Client: How does a nanobody grip a site made largely of loops, where prolines and leucines offer greasy surface but backbone groups and an aspartate still need polar partners? The target is a YgiT-type zinc finger protein from Thiohalocapsa.

Target sequence: MPPPALNCPNCATQRLEAVLVRYRHRLGGHALIVEDVPCLRCPECGEEYLDIATLKLIESAHTAFRDRDRNRDTTQTRRARFADLGLP

Starting nanobody: QVQLVEYGGGSVQAGGYLRLSCVASGSISSIMAVGWYRQAPGKERELVASIFYFGLTNYADSVKGRFTISRDNAKNTVYLQMNSLKPEDTAVYYCAAVILYGGVKTYWGQGTQVTVSS

Consultant: It has to bury the hydrophobic surface without stranding the polar groups. Every structure and binding verdict here is computed from a modelled interface, not measured. Numbering runs sequentially along each chain, with no antibody scheme. Each round's swaps are made in the binder and compared with the baseline, the best design so far.

Client: We begin with Asn58→Ser + Ile99→Gly. In CDR2, Asn58 rests on the target's Asn7 and hydrogen-bonds to its Cys8 backbone, while Ile99 in CDR3 only grazes its Asp51. Would this improve our hit?

Consultant: No, the prediction is a large setback, with no reliable pose. Serine may be too short for the hydrogen bond, or glycine may loosen CDR3, but the pair can't be separated. We keep the starting design.

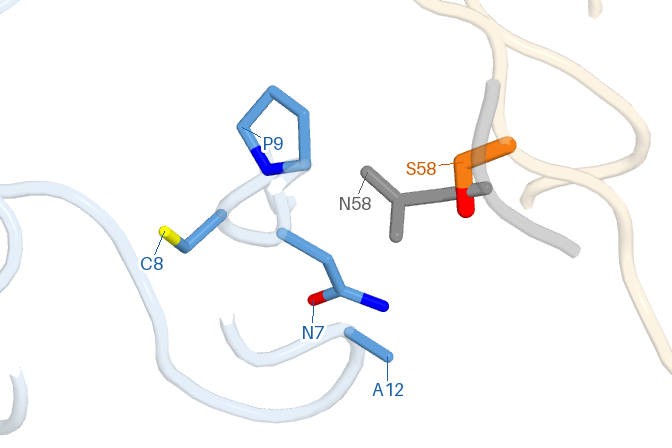
Asn58→Ser near the target's Asn7, Cys8 and Pro9, with the old side chain gray, the new one orange and target residues blue. These views use one predicted model apiece and draw its polar contacts as dashes; the discussion ignores those that don't recur across predictions.

Client: Leu100 in CDR3 lies against the target's Pro38, Cys39, Leu40 and Asp51, and its backbone hydrogen-bonds to Asp51. Does Leu100→His compromise binding?

Consultant: Yes, severely, in the prediction. No convincing complex forms. A polar ring probably suits this mostly hydrophobic strand poorly, so leucine stays.

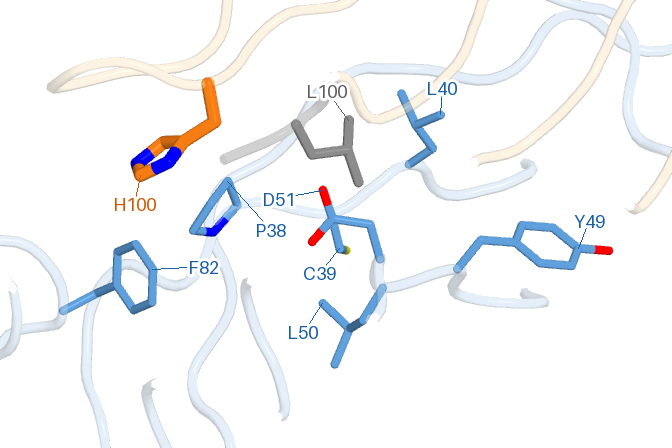
Leu100→His beside the target's Pro38, Cys39, Leu40 and Asp51.

Client: Phe52 in CDR2 covers the target's Pro9 and Leu16. Is Phe52→Glu a weaker or stronger partner?

Consultant: Much weaker, the model suggests, and it finds no trustworthy pose. Burying a carboxylate against proline and leucine would cost it water and offer no partner in return. Phenylalanine remains.

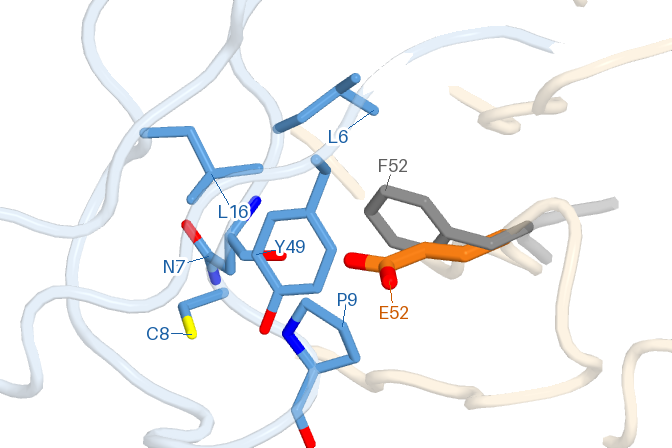
Phe52→Glu, laid onto the baseline's pose, near the target's Leu6, Pro9 and Leu16.

Client: Val98 in CDR3 touches the target's Leu6. Would Val98→Tyr be an improvement?

Consultant: No, it's predicted to be a lateral change. Tyrosine keeps Leu6 and reaches the target's Pro4, while the binder's Leu100 stops packing on Asp51. Gain and loss may cancel, and valine stays.

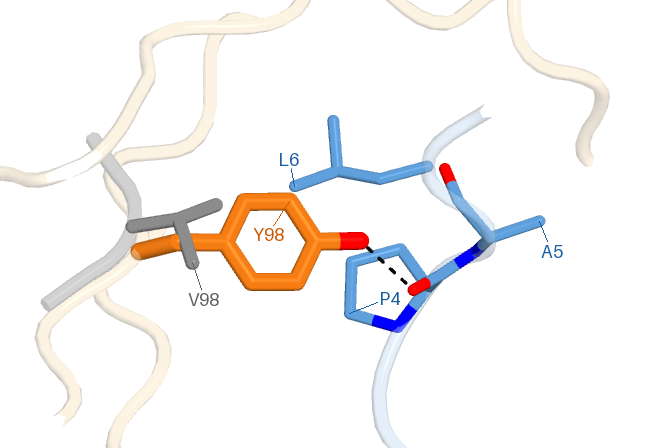
Val98→Tyr with the target's Pro4, Ala5 and Leu6.

Client: Now Tyr101→Asn + Gly103→Ser, both in CDR3. Tyr101 contacts the target's Ala53, Leu57 and Phe82, with a backbone hydrogen bond to Asp51. Gly103 has no lasting contact. Does the pair compromise binding?

Consultant: Yes, heavily, according to the model, which can't place the binder with confidence. Asparagine may cover the helical patch poorly, or the loop may need glycine's flexibility. Neither can be blamed alone, and neither is kept.

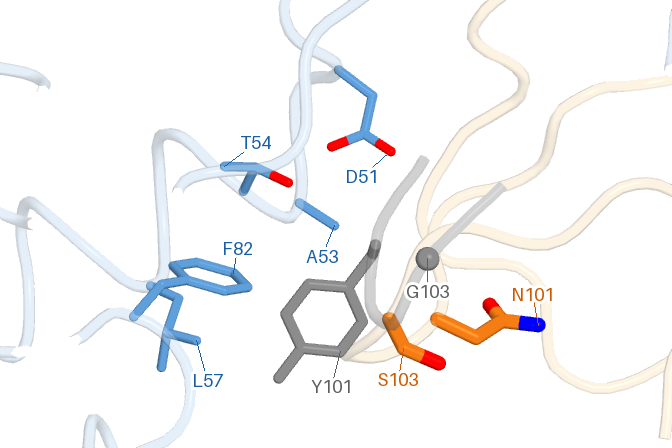
Tyr101→Asn + Gly103→Ser, laid onto the baseline's pose, near the target's Ala53, Leu57 and Phe82.

Client: Thr106 in CDR3 just brushes the target's Pro4. Does Thr106→Trp make a weaker or stronger partner?

Consultant: Stronger, by prediction. Tryptophan lies against Pro4 and Leu6. Elsewhere the binder's Val98 gives up Leu6, and its Asn58 picks up the target's Ala12. Aromatic faces pack well on proline rings, which probably explains the gain. Trp106 joins the baseline.

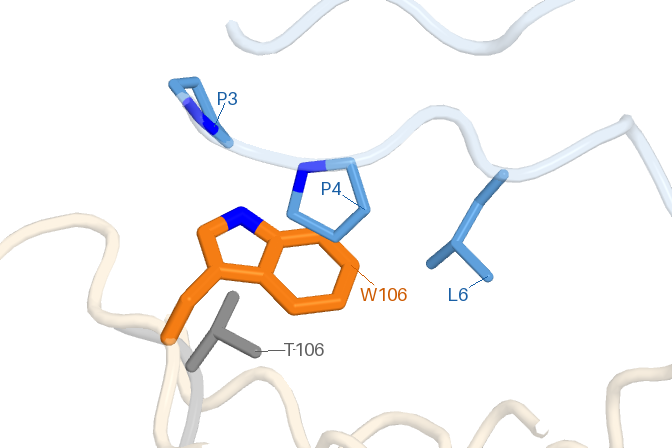
Thr106→Trp beside the target's Pro3, Pro4 and Leu6.

Client: Tyr53 in CDR2 hydrogen-bonds to the target's Leu50 backbone and leans on its Asp51 and Ile52. Would Tyr53→Arg improve the hit?

Consultant: No, it's a predicted setback. Arginine forms a salt bridge with Asp51, but tyrosine's contacts go, and the binder's Leu100 loses its packing and hydrogen bond there. Despite some new contacts near the target's N-terminus, the ion pair apparently doesn't repay the losses. The baseline stands.

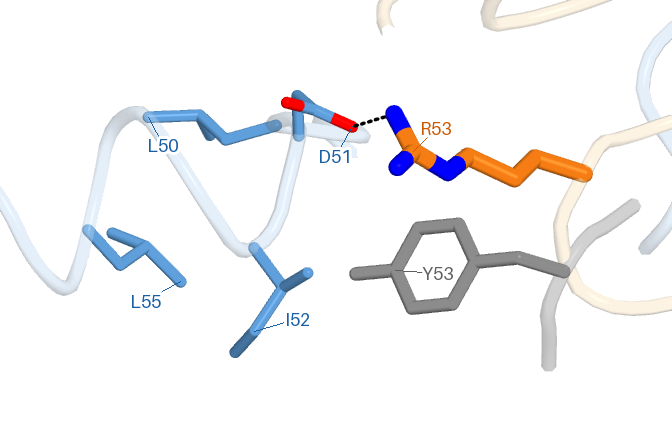
Tyr53→Arg with the target's Leu50, Asp51 and Ile52.

Client: And Tyr53→Asp, replacing that same tyrosine beside Leu50, Asp51 and Ile52? Does it compromise binding?

Consultant: No, it's a predicted improvement, even with a like charge close to Asp51. Aspartate packs against Asp51 and Ile52 and hydrogen-bonds to the Ile52 backbone. Ile52 lies at the start of a helix, where exposed backbone NH groups often welcome a carboxylate, and that may outweigh the repulsion. Leu100 again loses its Asp51 contacts, so that loss alone can't explain arginine's result. Asp53 is carried forward.

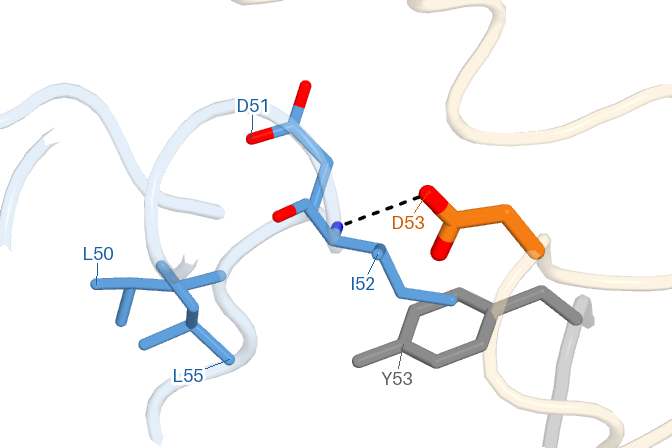
Tyr53→Asp with the target's Leu50, Asp51 and Ile52.

Client: In this baseline, Tyr101 rests on the target's Leu57 and Phe82. Is Tyr101→Phe weaker or stronger?

Consultant: Apparently neither, in the model. Phenylalanine keeps those contacts and adds the target's Ala53 and Thr54, without a clear benefit. The hydroxyl seems dispensable, but tyrosine stays in the baseline.

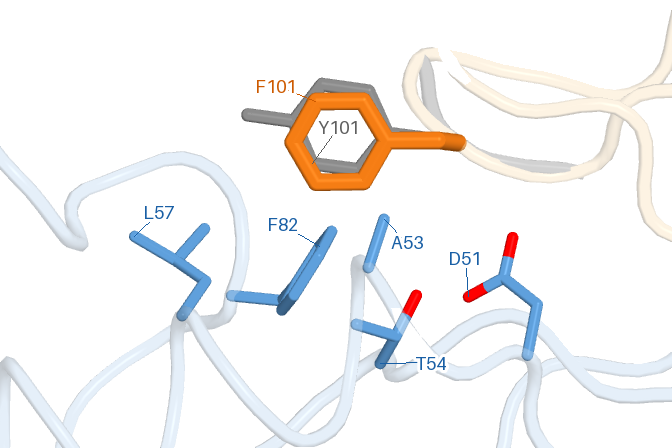
Tyr101→Phe among the target's Ala53, Thr54, Leu57 and Phe82.

Client: Trp106 now lies along the target's Pro2, Pro3 and Pro4. Would Trp106→Tyr do better?

Consultant: No, the computed result is level. Tyrosine misses Pro2 but still covers Pro3 and Pro4, so a smaller aromatic face seems sufficient. We retain tryptophan.

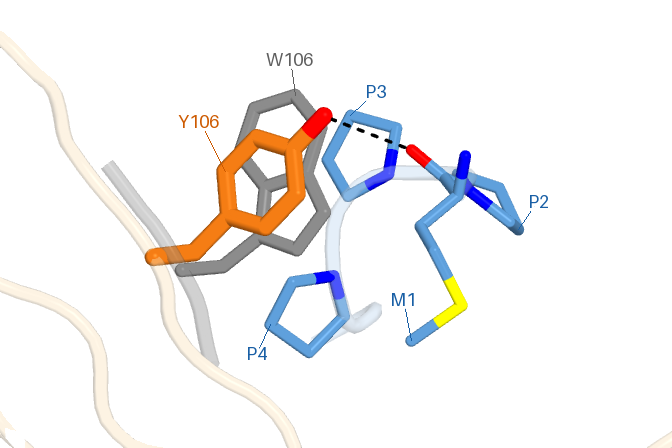
Trp106→Tyr along the target's Pro2, Pro3 and Pro4.

Client: Ser30 in CDR1 only skims the target's Asp51 and Ala53. Does Ser30→Asp compromise binding?

Consultant: No, it's expected to match the baseline. Aspartate stays just as peripheral, probably with enough water around it to soften the charge. Serine is kept.

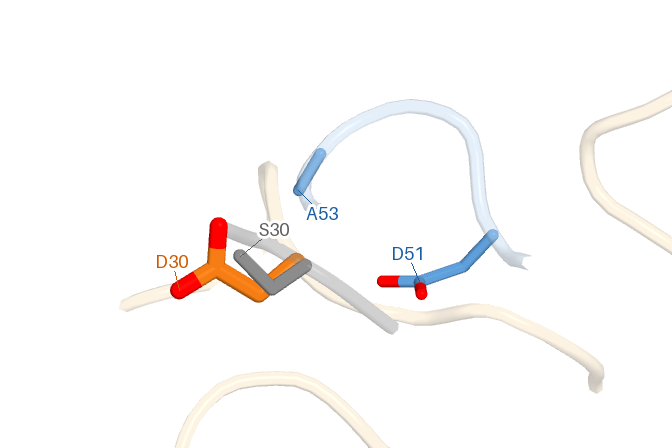
Ser30→Asp near the target's Asp51 and Ala53.

Client: Back to Val98, which sits on the target's Leu6. Is Val98→Met a weaker or stronger partner?

Consultant: The prediction says neither. Methionine spans the target's Leu6 and Leu40, while the binder's Leu47 loses Leu6. Extra reach alone seems insufficient, perhaps because a flexible chain is costly to hold still. The baseline is unchanged.

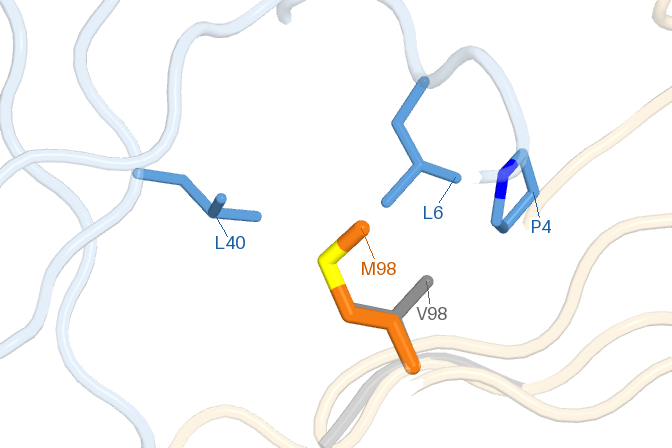
Val98→Met with the target's Pro4, Leu6 and Leu40.

Client: Asp53 packs by the target's Asp51 and Ile52 and hydrogen-bonds to the Ile52 backbone. Would Asp53→Glu improve things?

Consultant: No, it's modelled as a sideways move. Glutamate keeps the hydrogen bond and the packing on Ile52, and no longer crowds Asp51. The two acids' similar showing supports the idea that the shared backbone bond matters. Aspartate stays.

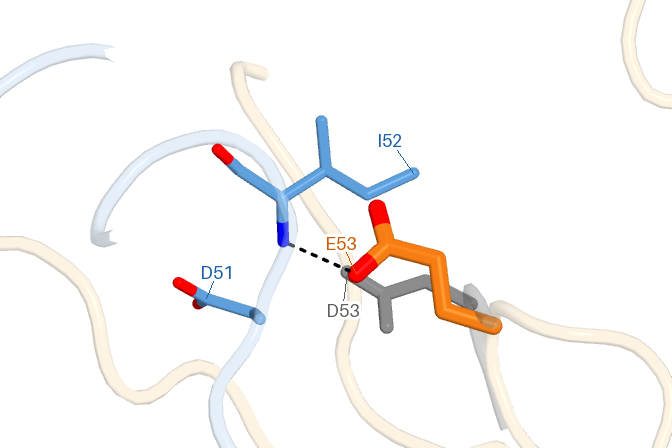
Asp53→Glu beside the target's Asp51 and Ile52.

Client: Does Tyr101→Arg, replacing the ring that touches the target's Leu57 and Phe82, compromise binding?

Consultant: No, predicted binding holds about even. Arginine retains only Phe82, so the contacts don't readily explain the tie. Its long chain and flat tip may partly stand in for a ring. We stay with tyrosine.

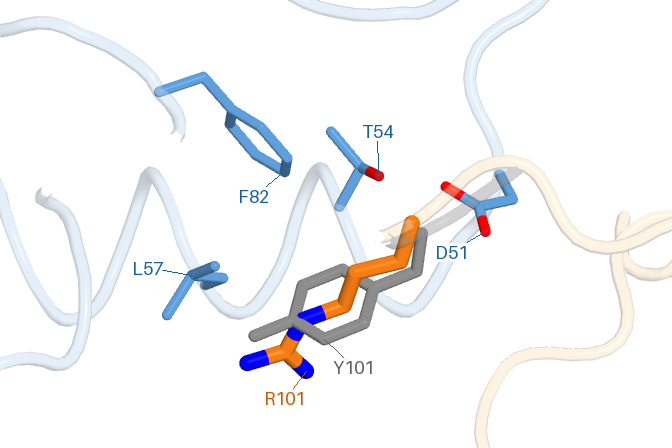
Tyr101→Arg near the target's Asp51, Leu57 and Phe82.

Client: Trp106→Thr puts the starting residue back where tryptophan covers the target's Pro2, Pro3 and Pro4. Weaker or stronger?

Consultant: Weaker, the model indicates. Threonine reaches only Pro4. Together with the tyrosine result, this suggests that the proline stretch rewards a broad aromatic surface. Trp106 remains.

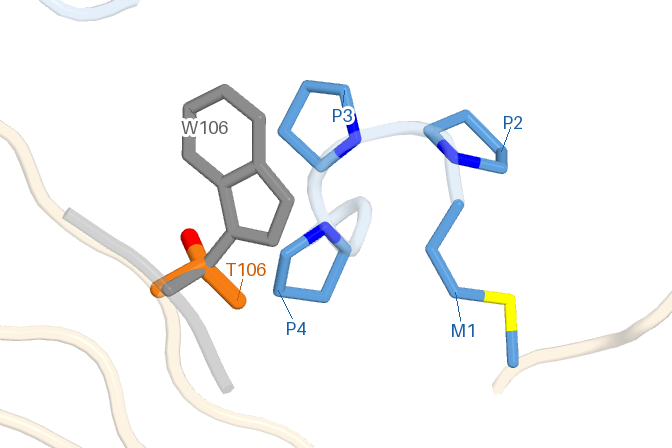
Trp106→Thr along the target's Pro2, Pro3 and Pro4.

Client: Next is Ser30→Asn + Leu100→Ala. Ser30 hardly meets the target's Asp51 and Ala53, while Leu100 covers its Pro38, Cys39 and Leu40. Would the pair improve our hit?

Consultant: No, a setback is predicted. Asparagine stays on the fringe, and alanine holds only Pro38. Lost packing on the strand is the likelier cause, though neither swap is tested alone. Both are dropped.

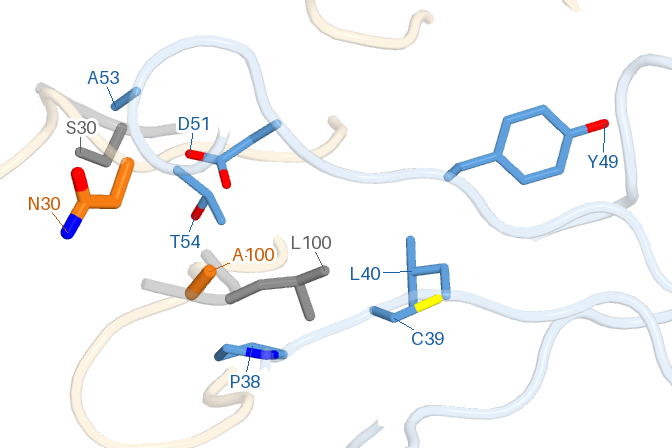
Leu100→Ala + Ser30→Asn with the target's Pro38, Cys39, Leu40, Asp51 and Ala53.

Client: Consider Val98→Phe + Tyr101→Phe, with valine on the target's Leu6 and tyrosine on its Leu57 and Phe82. Does that compromise binding?

Consultant: No, it's a large predicted improvement. Phe98 bridges the target's Leu6 and Leu40. Phe101 contacts Ala53, Thr54, Leu57 and Phe82, and its backbone hydrogen-bonds to Asp51. The binder's Phe52 also gains Leu6, while its Leu100 lets go of Leu40.

A rigid, nonpolar ring may fill the space between the leucines better than methionine or tyrosine does. Yet Phe98 is never tried alone, and Phe101 alone makes little difference, so the gain could come from Phe98 or from the combination. Both enter the baseline.

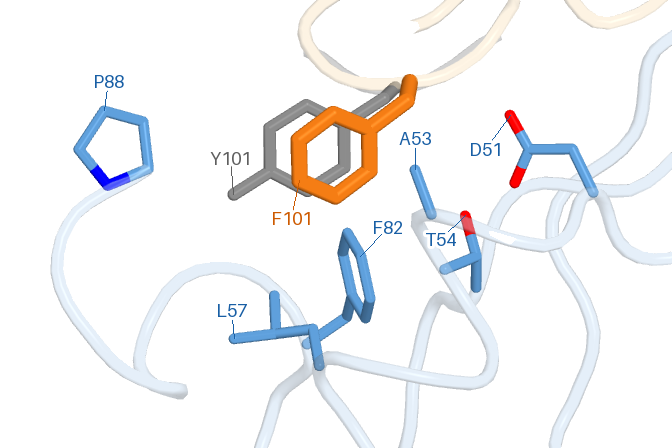
The Tyr101→Phe swap among the target's Asp51, Ala53, Thr54, Leu57 and Phe82.

Client: Asp53→Tyr restores the starting residue where aspartate touches the target's Asp51 and hydrogen-bonds to its Ile52 backbone. Is that partner weaker or stronger?

Consultant: Far weaker, by prediction. Tyrosine packs on Asp51 and Ile52 but bonds to the Leu50 backbone instead. The binder's Leu100 regains Leu40, while its Trp106 loses Pro2 and a hydrogen bond to the Met1 backbone. Losing the carboxylate at the helix start probably matters, and may shift the whole fit. Asp53 stays.

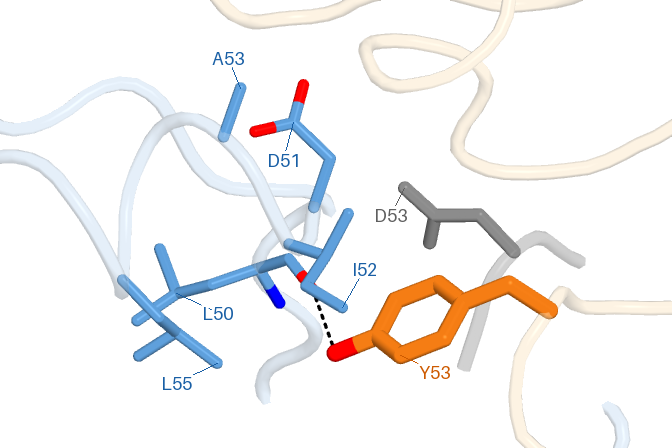
Asp53→Tyr with the target's Leu50, Asp51 and Ile52.

Client: Phe54 in CDR2 rests on the target's Tyr49. Would Phe54→Ile be an improvement?

Consultant: No, it's predicted to be a lateral change. Isoleucine only grazes Tyr49, Leu50 and Ile52, but the binder's Leu56 takes up contact with Tyr49, which may compensate. We keep phenylalanine.

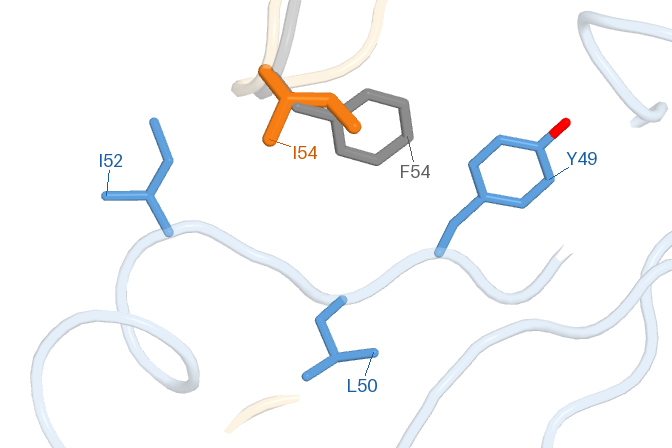
Phe54→Ile near the target's Tyr49, Leu50 and Ile52.

Client: Which design comes out best overall?

Consultant: The one carrying Tyr53→Asp + Val98→Phe + Tyr101→Phe + Thr106→Trp. Its modelled interface is confident, and it is predicted to bind far better than the start.

Final sequence: QVQLVEYGGGSVQAGGYLRLSCVASGSISSIMAVGWYRQAPGKERELVASIFDFGLTNYADSVKGRFTISRDNAKNTVYLQMNSLKPEDTAVYYCAAFILFGGVKWYWGQGTQVTVSS

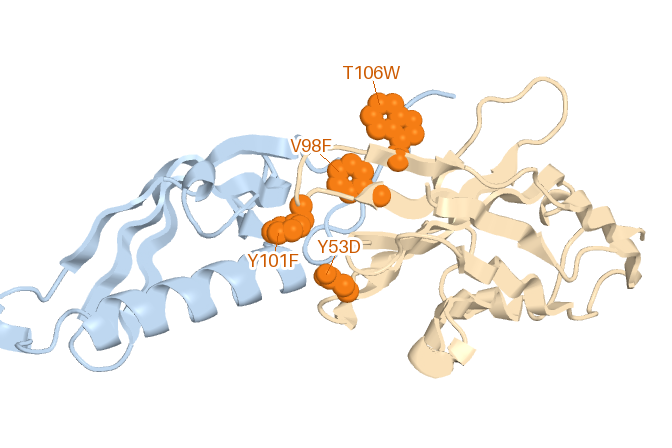
The whole final complex, with the target pale blue, the binder pale orange and the side chains that differ from the start as orange spheres.

Client: So what does this target want from a binder?

Consultant: The predictions favor broad nonpolar coverage with well-placed backbone hydrogen bonds. They favor tryptophan or tyrosine at binder position 106 along the target's N-terminal prolines, phenylalanine at 52 over Pro9 and Leu16, and leucine at 100 against Pro38 and Cys39. Phenylalanines at 98 and 101 do best as a pair, one bridging Leu6 and Leu40, the other covering the helical patch around Leu57 and Phe82.

At binder position 53 they favor aspartate or glutamate bonded to the target's Ile52 backbone, despite Asp51 next door. Asn58, which bonds to the Cys8 and Ala12 backbones, looks worth keeping, though it is never changed alone. Positions 30 and 54 tolerate the single swaps tried.

They argue against glutamate at 52, arginine or tyrosine at 53, histidine and probably alanine at 100, and threonine at 106. They also disfavor Asn58→Ser + Ile99→Gly and Tyr101→Asn + Gly103→Ser, without showing which half of either pair does the harm.